# Side-chain chemistry of a minibinder directed at 5-hydroxyisourate hydrolase

The site on 5-hydroxyisourate hydrolase posed a problem of mixed chemistry. Its strands placed leucines near a histidine and an arginine, while the adjoining loops presented a tyrosine ring, small hydroxyl groups and exposed backbone. A helical minibinder of 69 residues had to fit this surface, where polar and nonpolar groups lay side by side.

Target sequence: MSRSHITTHVLDTGTGRPAVGVSARLDRQTPDGWQEVAEGTTDDDGRITSLGPEALEAGTYRIDFETGSYFAAANTETFFPSVSLIFELTDPAQHYHVPLLISPFAYSTYRGS

Starting binder sequence: QITINFNASSPEIIDQLERIVEEHGRIADGLRSAVEDFIDDYRRNGGIDDETVVEIAKELFEVIERLLQ

This is the structural model for those sequences.
């Protein structure tokens, strides 16, 4: 089974469990603004492995995570209505894993592969 | 009690984090999976810098420590 060129994994660091059911949207930057590439939702492992095509062009991409809705469903107040990560896909031969560690008042990310 | 020496080199921090995950079967699969992703990402030629290793490893360790208490 193949995976999308961009993948992510969302961990809820407050609970220590995967963040299940987090919606995300992937966009690519164009001269006219952002163009939607894909939408996805984290699975029972907190992963999105099908977020757009298996091969993407080099460019600037954005993932918008609906983390506010995730915490709201858990009756948890958060500072962030959403988290938006903008990053460069510079080498289309590489895979890009863009994980997100979230808690109600902080988040972290790093570039994985 | 578990501990990690965060003044060590990045490979040593990663090795310590891996040992903790391997030695503690009580860590839930989802957390273990996130830690293993991070370790694997570091070891691939993806270029996680030393400051990021310290920052992410500390965050993951704090979660593990809370759950093992």
């Amino acid at each position: 089974m193949s995976r999308s060129h961009i993948t992510t994994h969302v961990l809820d660091t407050g609970t220590g469990r995967p963040a299940v059911g987090v919606s995300a949207r992937l966009d690519r930057q164009t001269p006219d603004g952002w163009q939607e590439v894909a939408e996805g939702t984290t699975d029972d492992d907190g992963r999105i492995t099908s977020l757009g095509p298996e091969a993407l062009e080099a460019g600037t991409y954005r993932i918008d995570f609906e983390t506010g809705s995730y915490f709201a469903a858990a009756n948890t107040e958060t500072f962030f209505p959403s988290v938006s990560l903008i990053f460069e896909l510079t080498d289309p031969a590489q895979h890009y894993h863009v994980p997100l560690l979230i808690s109600p008042f902080a988040y972290s990310t790093y570039r994985g592969s | 009690q578990i501990t990690i020496n965060f003044n060590a080199s990045s490979p040593e921090i990663i090795d310590q984090l891996e040992r903790i995950v391997e030695e503690h079967g009580r860590i839930a699969d989802g957390l273990r999976s996130a830690v293993e992703d991070f370790i694997d990402d570091y070891r691939r030629n993806g270029g996680i810098d030393d400051e990021t290793v310290v920052e992410i490893a500390k965050e993951l360790f704090e979660v593990i420590e809370r759950l093992l208490q």

All structures and outcomes described here came from prediction, and no affinity was measured. Each variant was compared with the parent sequence, meaning the best design at that point, and an edit was carried forward only where stated.

## Helix 2 and the target strands

The L31W edit, in binder helix 2, caused the modelled interface to deteriorate sharply. Leucine had rested against target Leu11, and tryptophan extended that contact to Thr13 and Gly16. However, binder Phe38 and Asp41 both lost hydrogen bonds to target Tyr110, suggesting that the bulky indole gained local contact by disturbing the fit further along the helix.

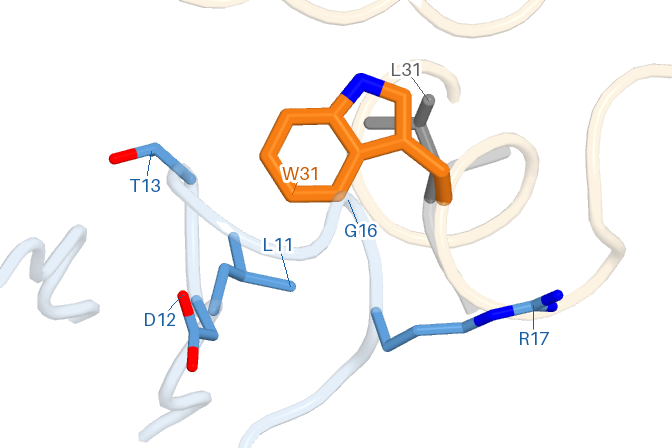
L31W, with the old side chain in gray, the new one in orange, and target residues including Leu11, Thr13 and Gly16 in blue. These views use one predicted model apiece and draw its polar contacts as dashes; only those that persist from model to model count as bonds in the text.

With D37T, also in helix 2, the design was much less likely to bind, by the model. Aspartate had formed a hydrogen bond with target His9 and a salt bridge with Arg47. Threonine offered only a hydrogen bond to Arg47, and binder Phe38 lost its backbone hydrogen bond to target Tyr110. Removing the negative charge beside an arginine was a likely cause.

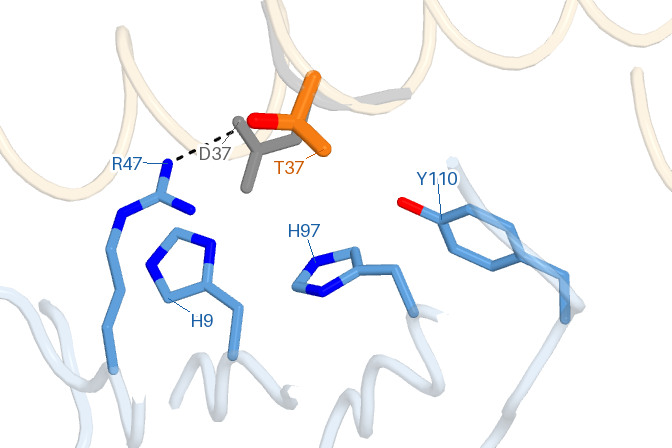
D37T beside target His9, Arg47, His97 and Tyr110.

D37E, at the same position, improved the modelled interface. Glutamate preserved the interactions with target His9 and Arg47, added a hydrogen bond to His97 and lay against both histidines. Its extra methylene apparently carried the charge to a better position, outweighing the loss of the Phe38 backbone hydrogen bond and looser contact between binder Leu67 and target Gly16. The edit entered the parent sequence.

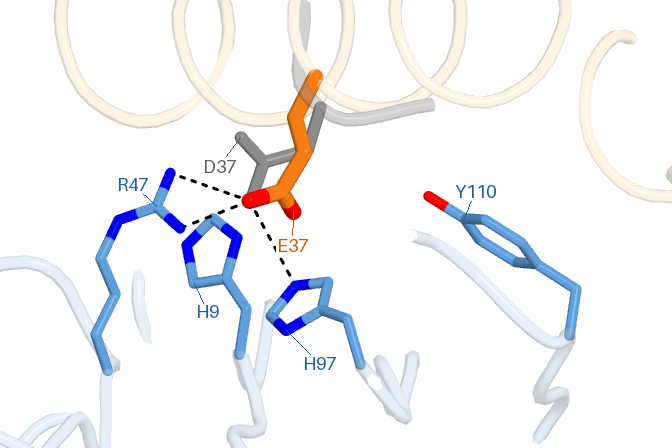
D37E beside target His9, Arg47, His97 and Tyr110.

The L31Y variant was far less likely to bind, by the model. Binder Leu31 only grazed target Leu11 and Gly16 in the new parent sequence, whereas tyrosine pressed against both. As with tryptophan, closer contact brought no benefit, which suggested that this position accommodated a large aromatic ring poorly.

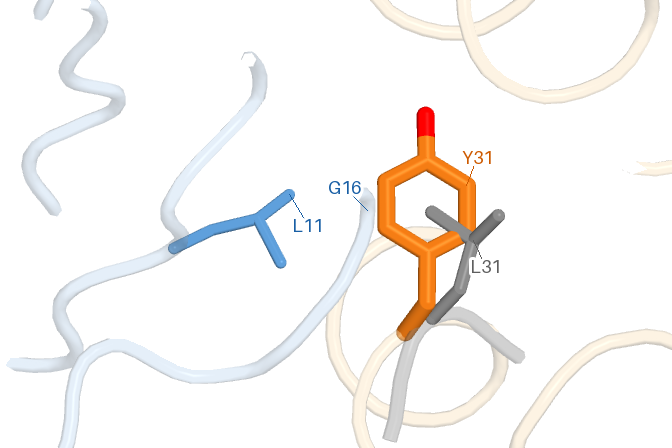
L31Y near target Leu11 and Gly16.

## The end of helix 3

On introduction of L67P, near the binder's C terminus, the modelled interface deteriorated greatly. Leucine had made light contact with target Thr15 and Gly16, and proline made none that persisted. Beyond this small loss, proline lacks the amide hydrogen needed for helical hydrogen bonding and may have distorted the end of helix 3.

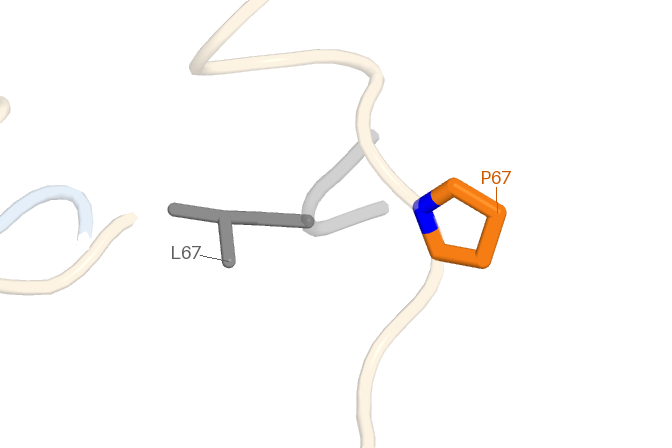
L67P, with the old binder superimposed on the new pose and no target residue near enough to draw.

## The acidic positions of helix 2

The charge reversal E37R left the design much less likely to bind, by the model. Binder Glu37 had engaged target His9, His97 and Arg47, but the arginine variant could not be placed reliably on the target. Replacing a salt bridge with two neighbouring positive charges was a plausible explanation.

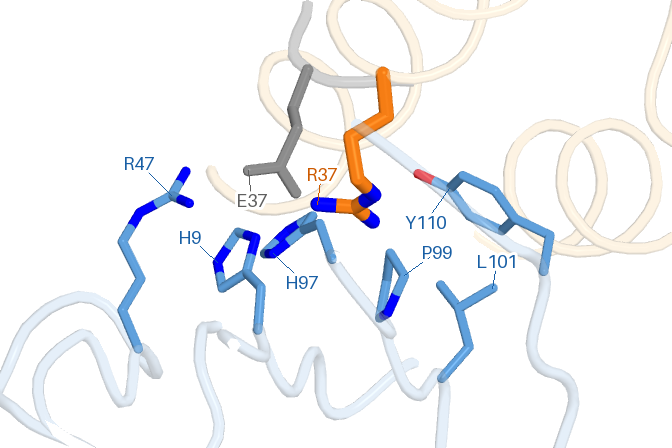
E37R overlaid on the parent sequence's pose, with target residues including His9, Arg47 and His97.

D41W, a turn further along the helix, produced a large deterioration in the modelled interface. Aspartate had sat against target Tyr110 and Gly112 and formed hydrogen bonds with Tyr110 and Ser113. No dependable binding arrangement emerged with tryptophan, which was probably too large for this spot and could not accept hydrogen bonds as the carboxylate had.

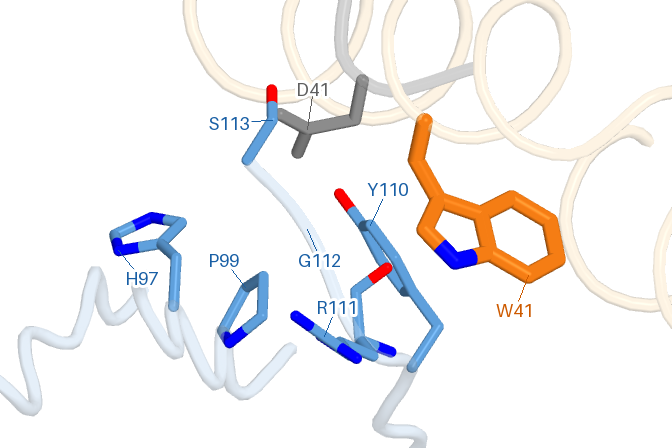
D41W among target residues including Tyr110, Arg111, Gly112 and Ser113.

The modelled interface deteriorated severely with E37P, and the binder's position on the target became uncertain. Proline removed the carboxylate that had linked target His9, His97 and Arg47, and it may also have kinked helix 2. Together with threonine and arginine, it pointed to a need for an acid at binder position 37.

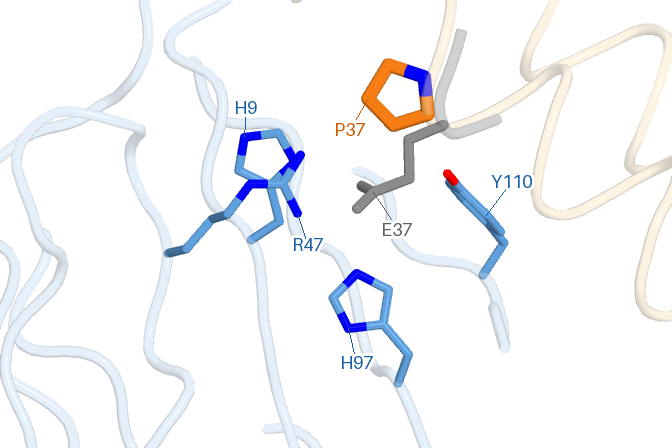
E37P overlaid on the parent sequence's pose, with target His9, Arg47, His97 and Tyr110.

## Helix 3, the target leucines and the Thr13 loop

L60I, in helix 3, made the design less likely to bind, by the model. Leucine had brushed target Leu11 and Leu101, while isoleucine brushed only Leu101, and binder Ile56 lost its packing against that residue. Since the two side chains are isomers, branching closer to the backbone may have unsettled the local fit.

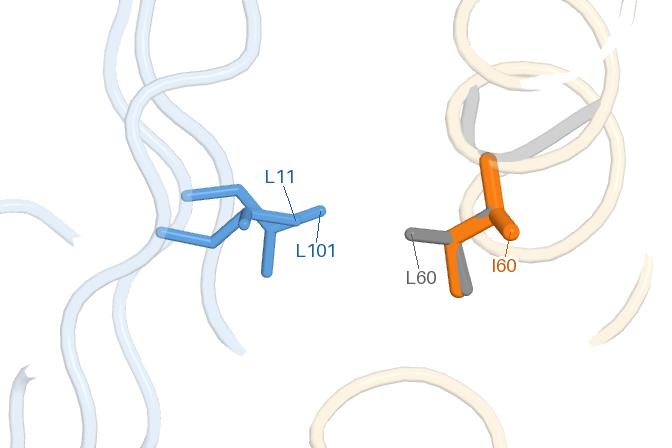
L60I near target Leu11 and Leu101.

After R66Y, the modelled interface deteriorated markedly. Binder Arg66 had donated hydrogen bonds to the backbone of target Thr13 and Gly14, whereas tyrosine found no lasting partner. A rigid ring with a single hydroxyl was presumably a poor substitute for a flexible side chain bearing several donors.

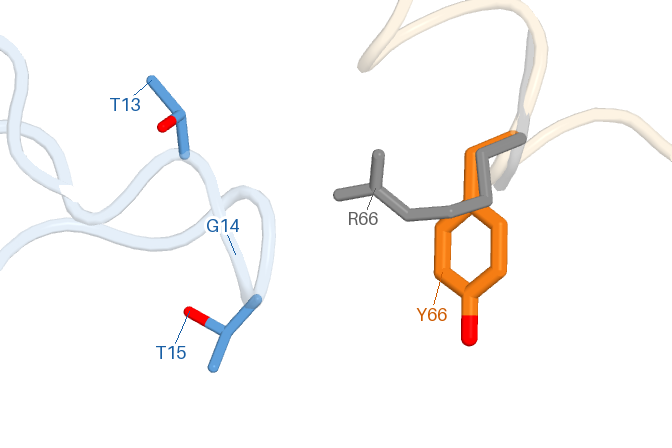
R66Y beside target Thr13, Gly14 and Thr15.

By the model, the L67Y variant was far less likely to bind. The light contact of leucine with target Thr15 and Gly16 disappeared, and binder Arg66 lost its hydrogen bond to the backbone of target Gly14. Taken with the proline result, this suggested that Leu67 helped to seat the helix end against the loop.

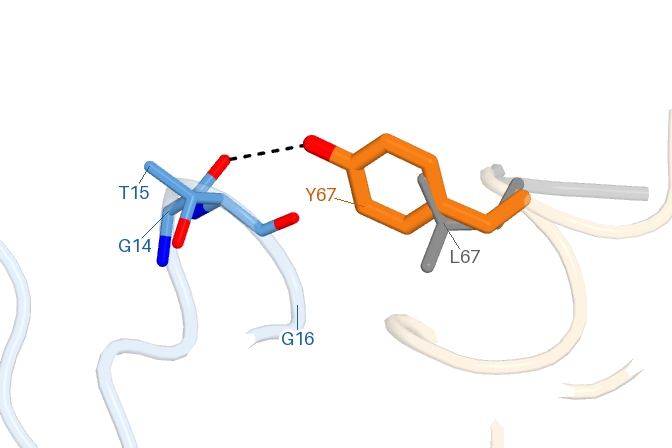
L67Y near target Gly14, Thr15 and Gly16.

The modelled interface deteriorated with L60Y. Tyrosine packed against target Leu11 and Leu101 more fully than leucine had, but binder Glu37, Asp41 and Ile56 lost packing against target His9, Tyr110 and Leu101, respectively. Both replacements of Leu60 thus disturbed other contacts, implying that leucine's shape suited the overall fit.

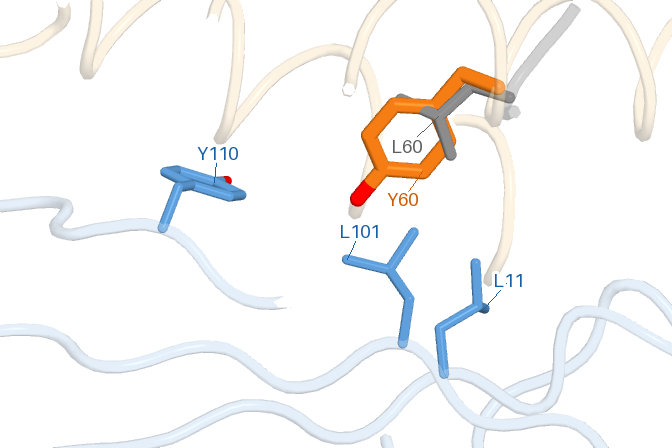
L60Y with target Leu11, Leu101 and Tyr110.

R66K yielded a design that was less likely to bind, by the model. Lysine kept the positive charge but failed to maintain the hydrogen bonds to the backbone of target Thr13 and Gly14. The penalty was smaller than with tyrosine, so charge or flexibility may have helped, although holding the loop appeared to require arginine's reach and guanidinium group.

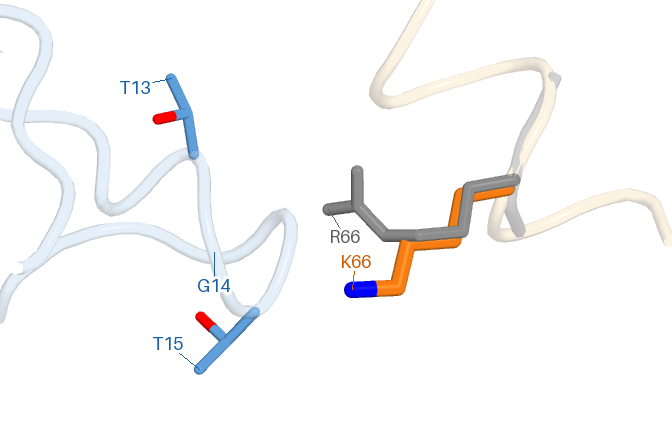
R66K beside target Thr13, Gly14 and Thr15.

## The nonpolar face of helix 2

F38D led to a steep deterioration of the modelled interface. Binder Phe38 had lain against target Tyr110, and with aspartate the prediction did not settle on a trustworthy pose. The edit probably both removed useful aromatic packing and put a charge where shedding water would be costly.

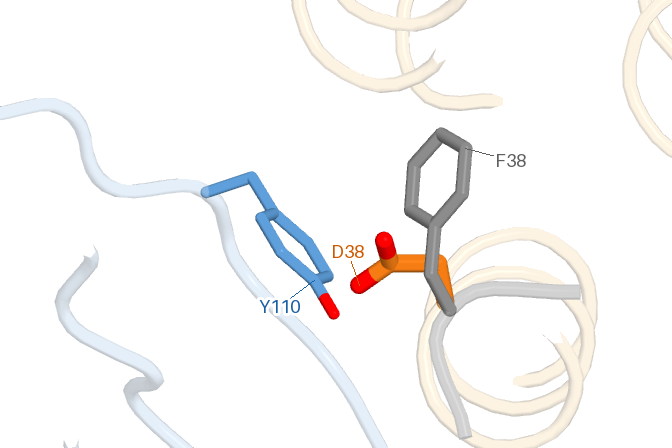
F38D overlaid on the parent sequence's pose, with target Tyr110.

With A34F, the design became more likely to bind, by the model. Alanine had reached only target Leu11, whereas phenylalanine spanned His9, Leu11, Pro99 and Leu101, apparently filling a largely nonpolar space. Binder Leu31 and Leu60 also settled against target Leu11 and Leu101, respectively, although binder Asp41 lost packing against target Tyr110, as did binder Ile56 against Leu101. The parent sequence now carried D37E+A34F.

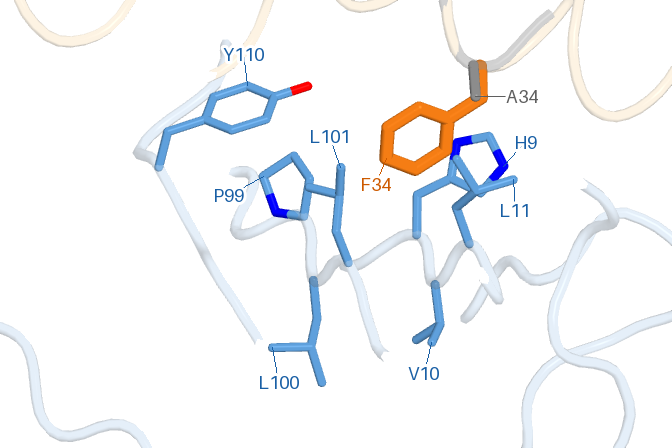
A34F among target residues including His9, Leu11, Pro99 and Leu101.

## The target's C terminus

R44E, in helix 2, left the modelled interface essentially unchanged. Arginine had formed a hydrogen bond with target Ser113, which glutamate merely skimmed. Tolerance of a charge reversal suggested that this bond contributed little, and the parent sequence kept Arg44.

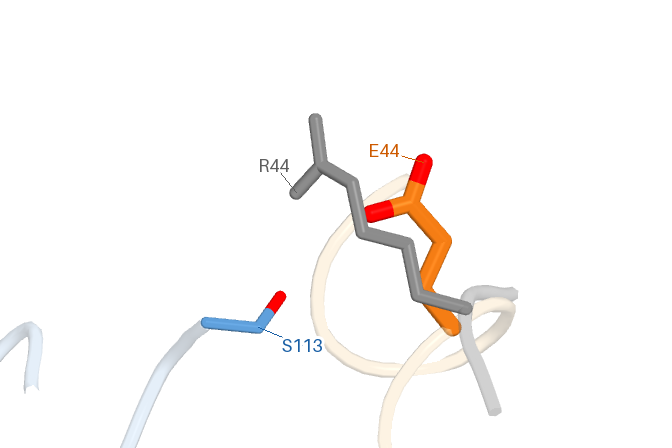
R44E beside target Ser113.

## The surface around target Leu101

The modelled interface improved with E59I, in helix 3. Glutamate had lain against target Thr13 and Leu101 while forming a hydrogen bond to Ser108. Isoleucine gave up that bond and kept both packing contacts, probably covering the same surface without the cost of partly burying a charge. The parent sequence became D37E+A34F+E59I.

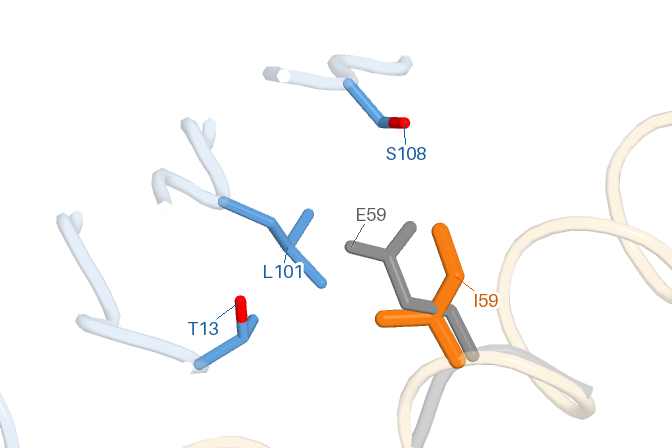
E59I with target Thr13, Leu101 and Ser108.

F34H, in helix 2, made the design much less likely to bind, by the model. Histidine contacted target His9, Val10 and Leu11 and formed hydrogen bonds with His9 and the Leu11 backbone, but it lost phenylalanine's contacts with Pro99 and Leu101. The new polar bonds seemingly could not repay the burial of an imidazole at a site better suited to hydrocarbon.

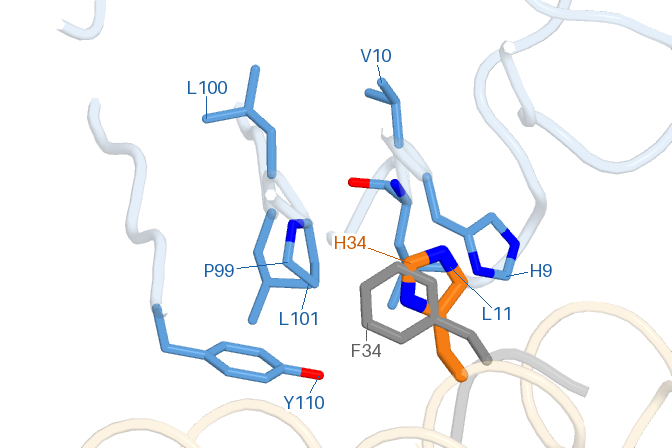
F34H among target residues including His9, Val10, Leu11, Pro99 and Leu101.

## The binder loop

The G47H variant, altered in the loop between helices 2 and 3, was about as likely to bind as the parent sequence, by the model. Glycine had made no persistent contact, whereas histidine lay against target Arg111 and formed a hydrogen bond with it. Binder Asn45 also gained a hydrogen bond to target Ser113. These added contacts did not explain the neutral outcome, and the edit was not retained.

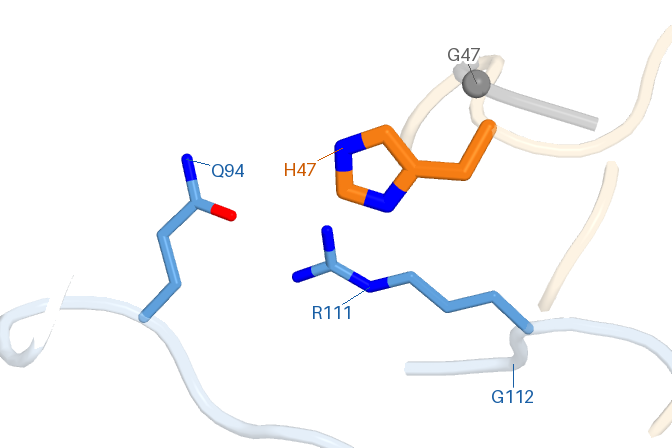
G47H near target Gln94, Arg111 and Gly112.

## The interface as a whole

The best design overall carried D37E+A34F+E59I. Its modelled interface was greatly improved over that of the starting binder and was predicted with confidence.

Final binder sequence: QITINFNASSPEIIDQLERIVEEHGRIADGLRSFVEEFIDDYRRNGGIDDETVVEIAKILFEVIERLLQ

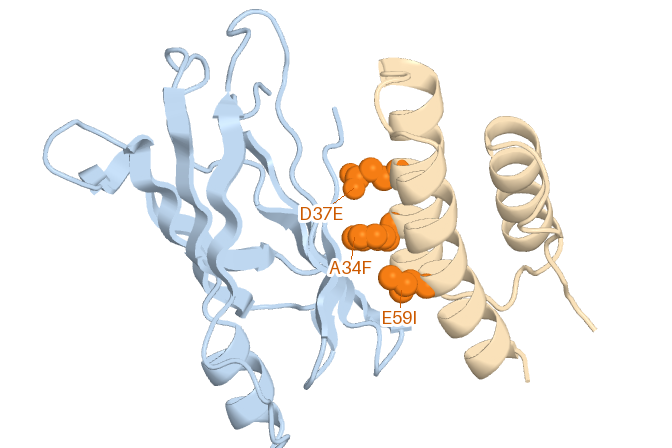
The final complex, with the target in pale blue, the binder in pale orange and the side chains that differ from the start as orange spheres.

The predictions favored a nonpolar centre flanked by specific polar contacts. At the centre, they preferred phenylalanine at binder position 34, covering target His9, Leu11, Pro99 and Leu101, and isoleucine at position 59, against target Thr13 and Leu101. Binder Phe38 supplied aromatic packing against target Tyr110. On the flanks, they favored glutamate at position 37 for target His9, His97 and Arg47, aspartate over a bulky ring at position 41 beside the target's C terminus, and arginine at position 66 for the backbone of target Thr13 and Gly14.

Leucine remained the preferred residue among those tried at binder positions 31, 60 and 67, while positions 44 and 47 each tolerated the one edit tested. The predictions argued against aromatic rings in place of those leucines, proline in the contacting helices, polar side chains at positions 34 and 38, and loss of the acid at 37 or the guanidinium at 66. Added bulk was favored only where it appeared to fill available space with matching chemistry.